Editing a minibinder against an IS200/IS605 family transposase

Target, an IS200/IS605 family transposase from Bacteroidales (possibly one domain of it): MSYTNLLYHIVFRTKSSRPAINVEHERDLYSYLFACIKNAGGVTHRIGGMPDHVHVLANIPPTISVADFMRNIKTATSVFLRSHPSEFPLFDGWGKSYCALTYGKDDRETIRRYIMNQKEHHKRVSFAEELRCLLIEQGVEFDEKYFLSD

Starting binder, 94 residues: QLKFFSSSDAKRLISLLKENGISDYDIKQFAEAAEKALKTGSTSERAKVFSIALKIYESAKDNKEVLGALLSFLAGLGPGVTPEDFKNEKDALD

Here is the predicted structure of the unmutated complex.
Amino acid sequence: MSYTNLLYHIVFRTKSSRPAINVEHERDLYSYLFACIKNAGGVTHRIGGMPDHVHVLANIPPTISVADFMRNIKTATSVFLRSHPSEFPLFDGWGKSYCALTYGKDDRETIRRYIMNQKEHHKRVSFAEELRCLLIEQGVEFDEKYFLSD
Amino acid sequence: QLKFFSSSDAKRLISLLKENGISDYDIKQFAEAAEKALKTGSTSERAKVFSIALKIYESAKDNKEVLGALLSFLAGLGPGVTPEDFKNEKDALD
């Protein structure tokens, strides 16, 4: 038996930041994503976001790589969204990139509240500015030429 | 015609959902997802059934009889869904 606490803050966007996740229907997507995370062995603490991007705070087990986890949830949710075109008519895929940052348990509630406040946060802050700040704060290097280019 | 609707257990579940104000649309979506999950055995299809069950429970305003019926049905699809999962989803999304 191994002892793990692998807490992730995950961020991913719709292709070209299309506003495809209608606020009126986002709960249906988030409930499906919650179910997908549980099926992958994860434990969800928060899901939230805007019409153009999603935040997830979850523990992911050591038995699946973050790359495989992201592939699984993007594939499943893409199929979900495409099968509900009346509710999500603007969805044309996810962006290729994702952000996945790990944190200790003492940060969990702070990040959870940050995700709860997405609608308010983005009254003044663009997604590009938000993602840049997250990457810089956690010391993730990126090339501005390729930032959000997918 | 969906095979899900032909069993006496499924008819009883559907009657309970209607009594608790669950729309015919939501019941149909649940039944279609359940049929596909049973036919395919797919983990993604089971996730869809679970997500619709979460929506149904919310619409029933945390009715415990509805929860019990949903859990009983979901247990037949595969292990791993518990009453705590419904609470955790509410905490994660509300």
């Amino acid at each position: 038996m191994s002892y793990t606490n692998l807490l992730y803050h995950i961020v991913f966007r719709t292709k070209s930041s299309r506003p495809a996740i209608n606020v009126e229907h986002e709960r249906d997507l988030y409930s499906y994503l919650f179910a997908c995370i549980k099926n992958a062995g994860g434990v969800t603490h928060r899901i939230g976001g805007m019409p153009d991007h999603v935040h997830v705070l979850a523990n992911i087990p050591p038995t699946i790589s973050v790359a495989d986890f992201m592939r699984n949830i993007k594939t499943a949710t893409s199929v979900f969204l495409r099968s509900h075109p009346s509710e999500f008519p603007l969805f044309d895929g996810w962006g290729k990139s994702y952000c996945a940052l790990t944190y200790g348990k003492d940060d969990r509630e702070t990040i959870r509240r940050y995700i709860m406040n997405q609608k308010e946060h983005h009254k003044r802050v663009s997604f590009a500015e938000e993602l840049r700040c997250l990457l810089i704060e956690q010391g993730v290097e990126f090339d501005e030429k390729y930032f959000l280019s997918d | 015609q969906l095979k899900f609707f032909s069993s006496s257990d499924a008819k009883r579940l559907i009657s309970l959902l209607k009594e608790n104000g669950i729309s015919d649309y939501d019941i149909k979506q649940f039944a279609e997802a359940a049929e596909k999950a049973l036919k395919t055995g797919s983990t993604s299809e089971r996730a869809k059934v679970f997500s619709i069950a979460l929506k149904i429970y919310e619409s029933a305003k945390d009715n415990k009889e509805v929860l019990g019926a949903l859990l009983s049905f979901l247990a037949g699809l595969g292990p791993g869904v518990t009453p705590e999962d419904f609470k955790n989803e509410k905490d994660a999304l509300d």

The site lay mainly along a target helix running through R27 to N39, together with the strand bearing R46 and I47. It mixed aromatic side chains (Y30, Y32, F34) with charged ones (R27, D28, K38). The binder's third helix, including residues 43 to 58, lay against the target helix, while its fifth helix and C-terminus reached across to the strand. All structures and binding changes here came from computation, and none was checked by experiment. Each candidate was built on and compared with the template, the best design up to that point, beginning with the starting binder.

1. E58I reduced predicted binding. In the binder's third helix, E58 had formed a salt bridge with target R27, whereas isoleucine only grazed that arginine. The backbone hydrogen bond between binder D91 and target R46 also disappeared. A hydrocarbon side chain cannot pair with a positive charge, which probably contributed to the decline. The template was kept.

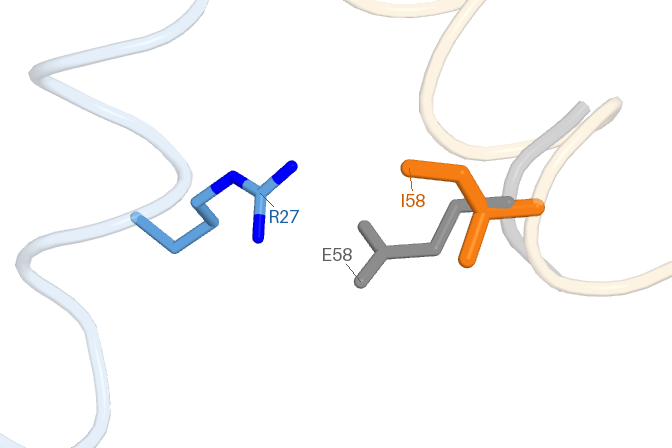
Binder edit E58I beside target R27, with the old side chain in gray, the new one in orange and target residues in blue. The close-ups each come from a single predicted structure, whose polar contacts are dashed; the text counts only contacts that most of the models share.

2. A92W was predicted to weaken binding sharply. A92, in the binder's fifth helix, had rested on target F34, made a backbone hydrogen bond with R46 and paired backbone to backbone with I47. The candidate could not be placed reliably on the target. Backbone pairing requires close approach, so the bulky indole may have left too little room. Alanine stayed.

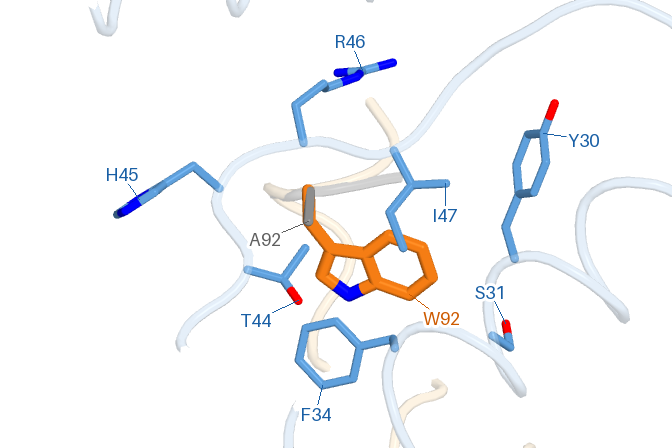
Binder edit A92W with target Y30, S31, F34 and T44 to I47.

3. With S44D+E89D, predicted binding was reduced. Binder S44, early in the third helix, had made a backbone hydrogen bond with target Y32. E89, in the fifth helix, had formed a salt bridge with target R27, hydrogen-bonded to S31 and packed against F34. The binder now sat differently, with D44 near the like-charged target D68 and the shorter D89 retaining only the F34 contact. Repulsion and lost reach were both plausible causes, but could not be separated. Neither edit was kept.

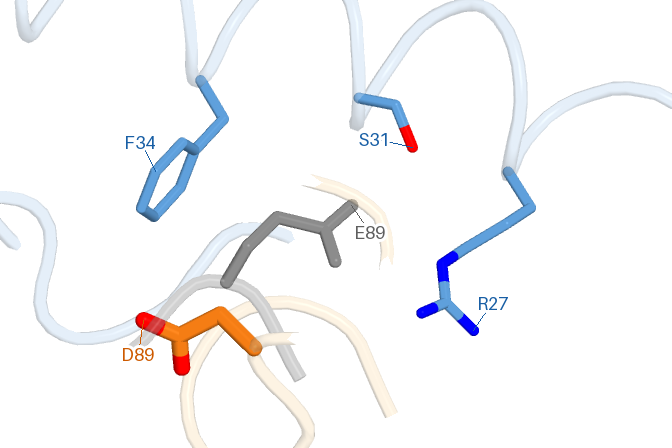
Binder edit E89D with target R27, S31 and F34.

4. L93V brought a large reduction in predicted binding. Near the binder's C-terminus, L93 had nestled among target R27, Y30, S31 and I47 and made a backbone hydrogen bond with R46. No dependable binding arrangement emerged with valine. It is also hydrophobic, but shorter and branched closer to the backbone, suggesting that this spot needed leucine's reach and shape. The edit was discarded.

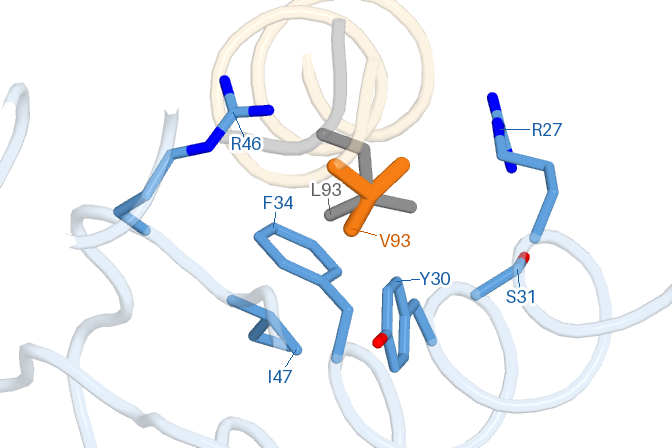
Binder edit L93V with target R27, Y30, S31, F34, R46 and I47.

5. Predicted binding fell steeply with K55N. K55, in the binder's third helix, had formed a salt bridge with target D28, and without it the binder's placement became uncertain. Asparagine has neither lysine's length nor its charge, so this ion pair may have helped to position the helix. Lysine remained in the template.

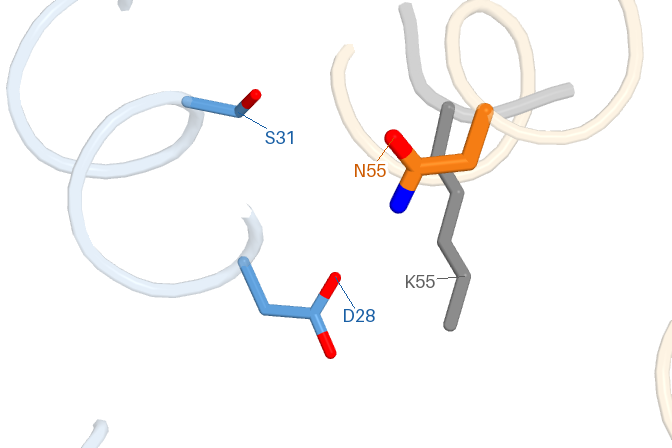
Binder edit K55N, overlaid on the template's pose, with target D28 and S31.

6. S44P was predicted to weaken binding. The backbone hydrogen bond between binder S44 and target Y32 gave way to a faint contact from proline. Proline lacks an amide hydrogen and restricts the backbone, either of which could have disturbed that bond. Serine was retained.

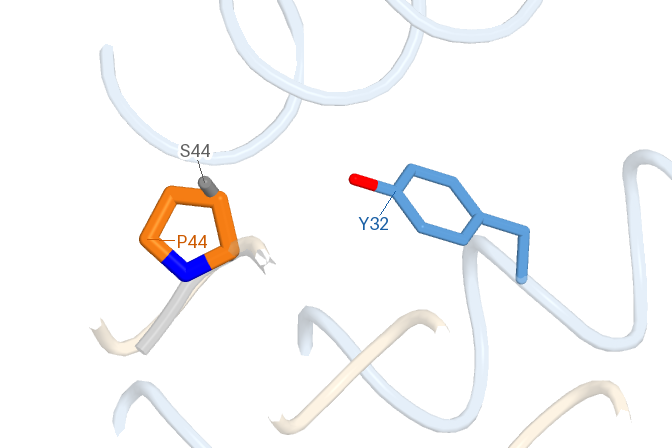
Binder edit S44P beside target Y32.

7. A47S greatly reduced predicted binding. In the binder's third helix, A47 had packed against target Y32, A35 and C36, but the serine candidate had no trustworthy position on the target. A short hydroxyl side chain may have been shielded from water there without reaching a partner, although the contacts did not explain so large an effect. The template was unchanged.

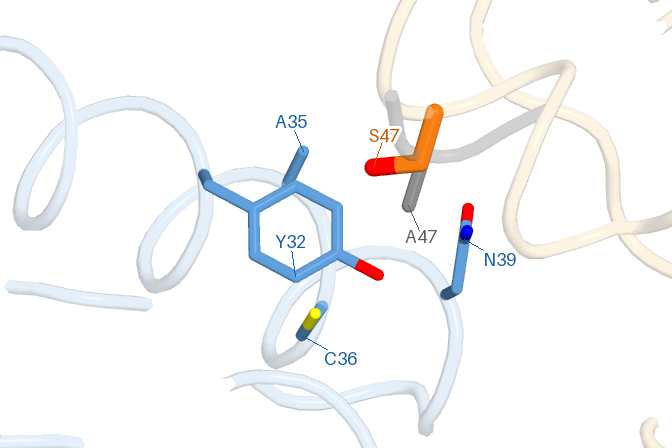
Binder edit A47S, overlaid on the template's pose, with target Y32, A35, C36 and N39.

8. For L93S, predicted binding was again much reduced, and no reliable complex was obtained. Small, polar serine could hardly replace the surface that binder L93 had presented to target R27, Y30, S31 and I47. Together with the valine result, this suggested that the hollow needed filling by a sizeable nonpolar group. Leucine stayed.

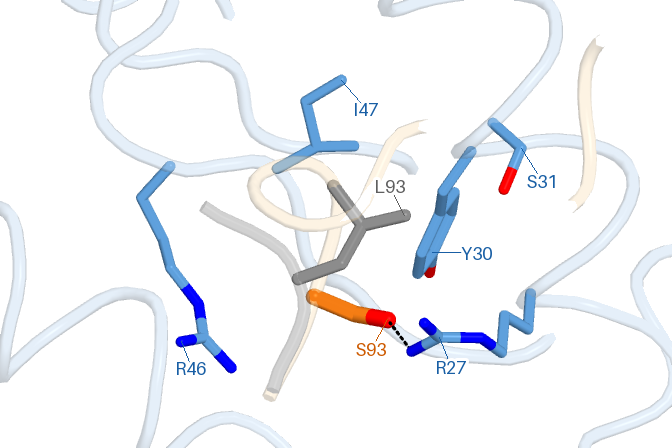
Binder edit L93S with target R27, Y30, S31, R46 and I47.

9. A92P+D94Q was predicted to weaken binding severely. Binder A92 had paired with the backbone of target I47, while the terminal D94 had made a salt bridge with target R27 and a backbone hydrogen bond with R46. The candidate's placement was unresolved. Proline could have distorted the pairing, and glutamine removed a negative charge, so either edit might have been responsible. Both were dropped.

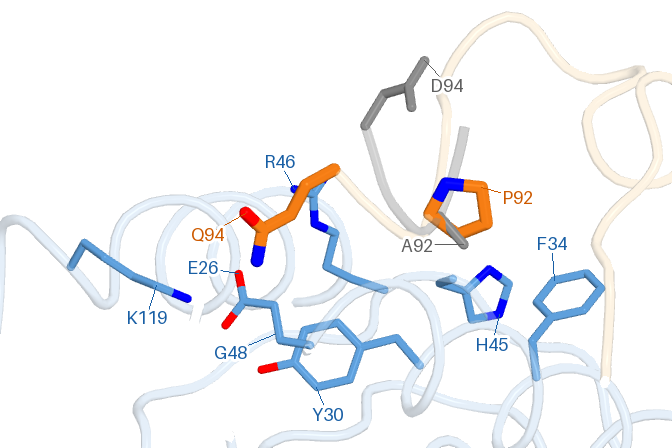
Binder edits A92P+D94Q with target residues including Y30, F34, H45 and R46.

10. E58I+K90L reduced predicted binding by a wide margin, leaving no credible docked arrangement. The binder gave up the salt bridge from E58 to target R27, while K90, in the fifth helix, had only brushed that arginine. E58I alone had cost less, so K90L appeared to add harm in this combination, for reasons its slight contact did not reveal. Neither edit was carried forward.

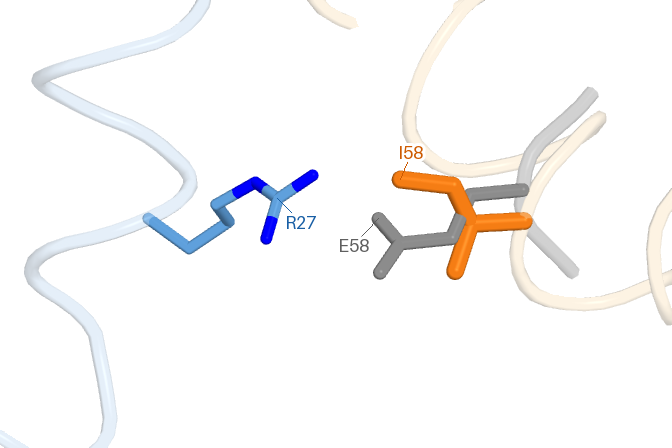
Binder edit E58I, overlaid on the template's pose, beside target R27.

11. With D91E+L93E, predicted binding was far weaker. Binder D91 had made backbone hydrogen bonds with target R46 and R112, and L93 had filled the hollow by target Y30 and I47. This candidate could not be positioned with confidence either. A carboxylate in place of leucine seemed a likely culprit given the other edits at 93, but D91E was not tested alone. The template stood.

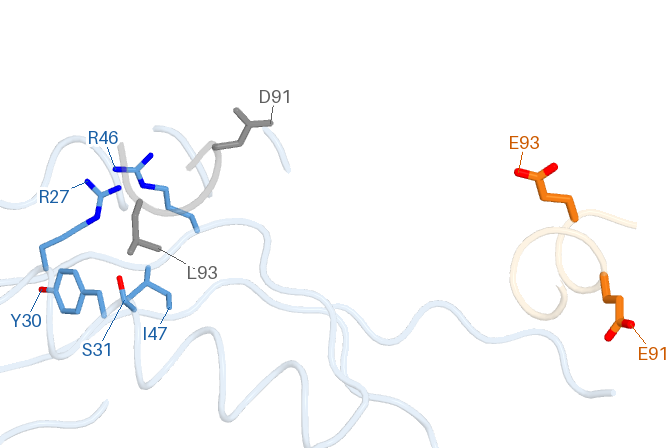
Binder edits D91E+L93E, overlaid on the template's pose, with target R27, Y30, S31, R46 and I47.

12. F50M reduced predicted binding. In the binder's third helix, methionine touched the same target residues as phenylalanine had, F34, A35 and K38, although binder K48 no longer packed against target Y32. The contacts at 50 therefore offered little explanation. A flat, rigid ring may simply have covered this patch better than a flexible chain. Phenylalanine was kept.

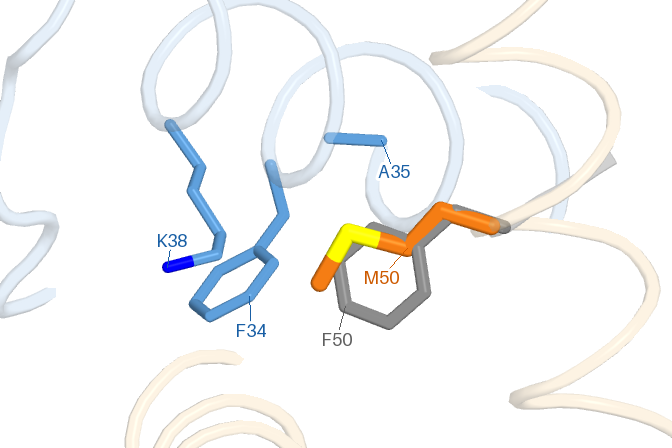
Binder edit F50M with target F34, A35 and K38.

13. E89Y was predicted to strengthen binding. Binder Y89 gave up the glutamate's salt bridge with target R27, but kept the hydrogen bond to S31 and the packing on F34, and also packed against S31. Elsewhere, binder N88 met target F34 and L93 gained a backbone hydrogen bond with R27, while A47 eased away from C36. Tyrosine's broad ring and polar tip probably suited this mixed surface, especially as binder E58 and D94 still supplied negative charge near R27. This candidate became the template.

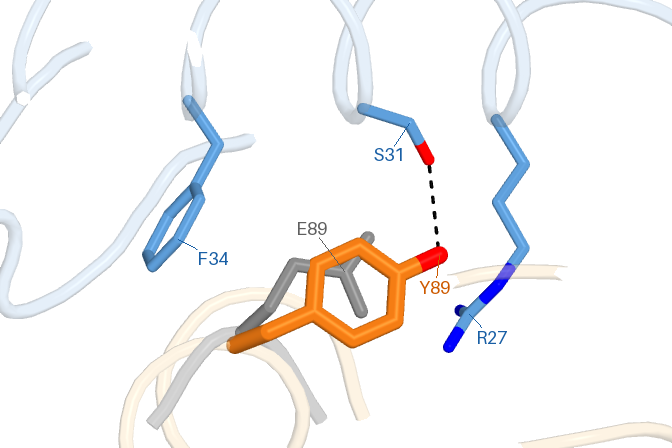
Binder edit E89Y with target R27, S31 and F34.

14. Predicted binding was improved by K48L. In the template, K48 of the binder's third helix had made only glancing contact with target Y32 and H84. Leucine packed against both Y32 and target F80. Replacing a flexible, charged side chain with a hydrophobic one likely made better use of these aromatic rings. The edit was carried forward with E89Y.

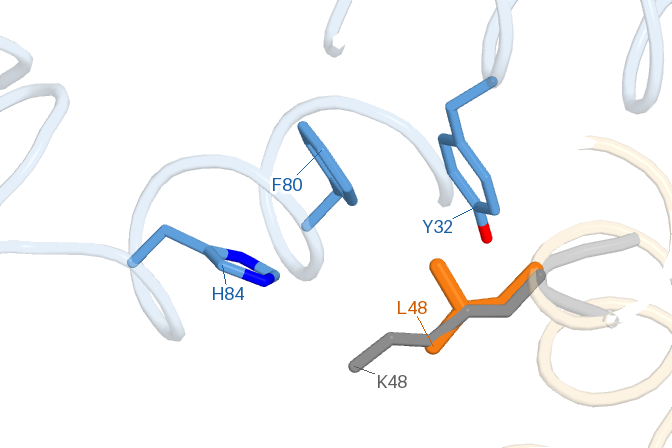
Binder edit K48L with target Y32, F80 and H84.

15. A47N+E58D improved predicted binding. Binder N47 still packed against target Y32 and A35, and reached N39 rather than C36, while D58 preserved the salt bridge with target R27. Binder Y89 gained a hydrogen bond to R27, whereas T43 lost its backbone hydrogen bond with target N39 and F50 lost its packing on target F34. Asparagine may have reached polar surroundings that serine could not, but the template had also changed since that candidate, and neither edit was tested alone. Both were kept.

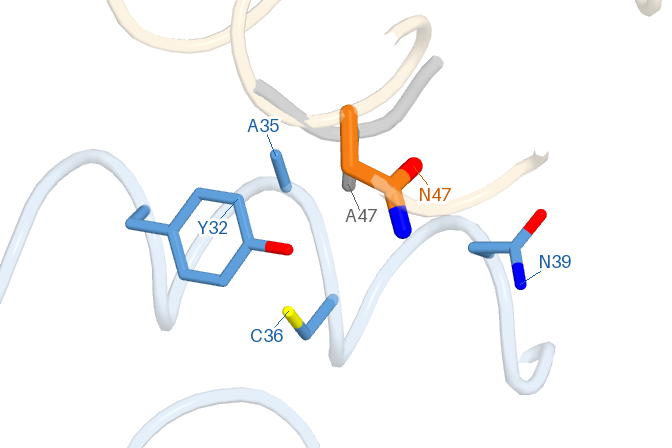
Binder edit A47N with target Y32, A35, C36 and N39.

The best design carried A47N+K48L+E58D+E89Y. Its predicted binding was greatly improved over the starting binder, and its interface was modelled with confidence.

Final binder: QLKFFSSSDAKRLISLLKENGISDYDIKQFAEAAEKALKTGSTSERNLVFSIALKIYDSAKDNKEVLGALLSFLAGLGPGVTPEDFKNYKDALD

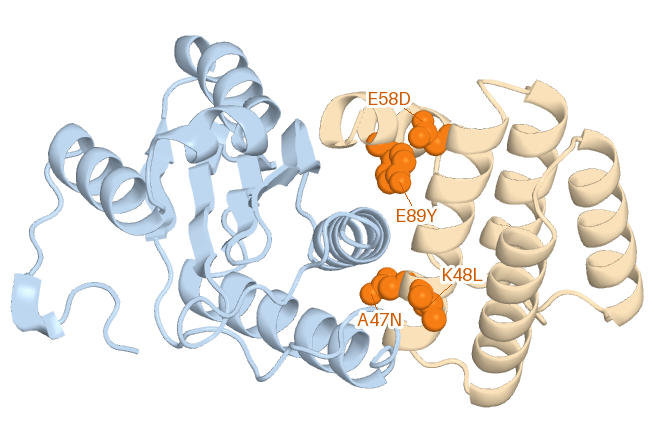
The whole final complex, with the target in pale blue, the binder in pale orange and side chains that differ from the start as orange spheres.

The predictions favored a binder that gripped this target with both its third helix and its C-terminal end. At that end, they favored small A92 against the target strand at R46 and I47, and full-length L93 beside target Y30 and I47, flanked by D91 and D94. Nonpolar surface was preferred opposite the target's aromatic helix face and its neighbors: binder F50 over A35 and K38, L48 against Y32 and F80, and Y89 on F34, with its hydroxyl available to S31 and R27. Binder S44 maintained the bond to target Y32, and N47 was accommodated alongside D58.

Around this packing, the predictions favored complementary charges, with binder K55 facing target D28 and an acid at 58 facing R27. The untested salt bridge from binder D85 to target K38 also persisted. They disfavored bulk at binder position 92, shorter or polar replacements for L93, neutralizing 55 or 58, proline at 44, serine at 47 and methionine at 50.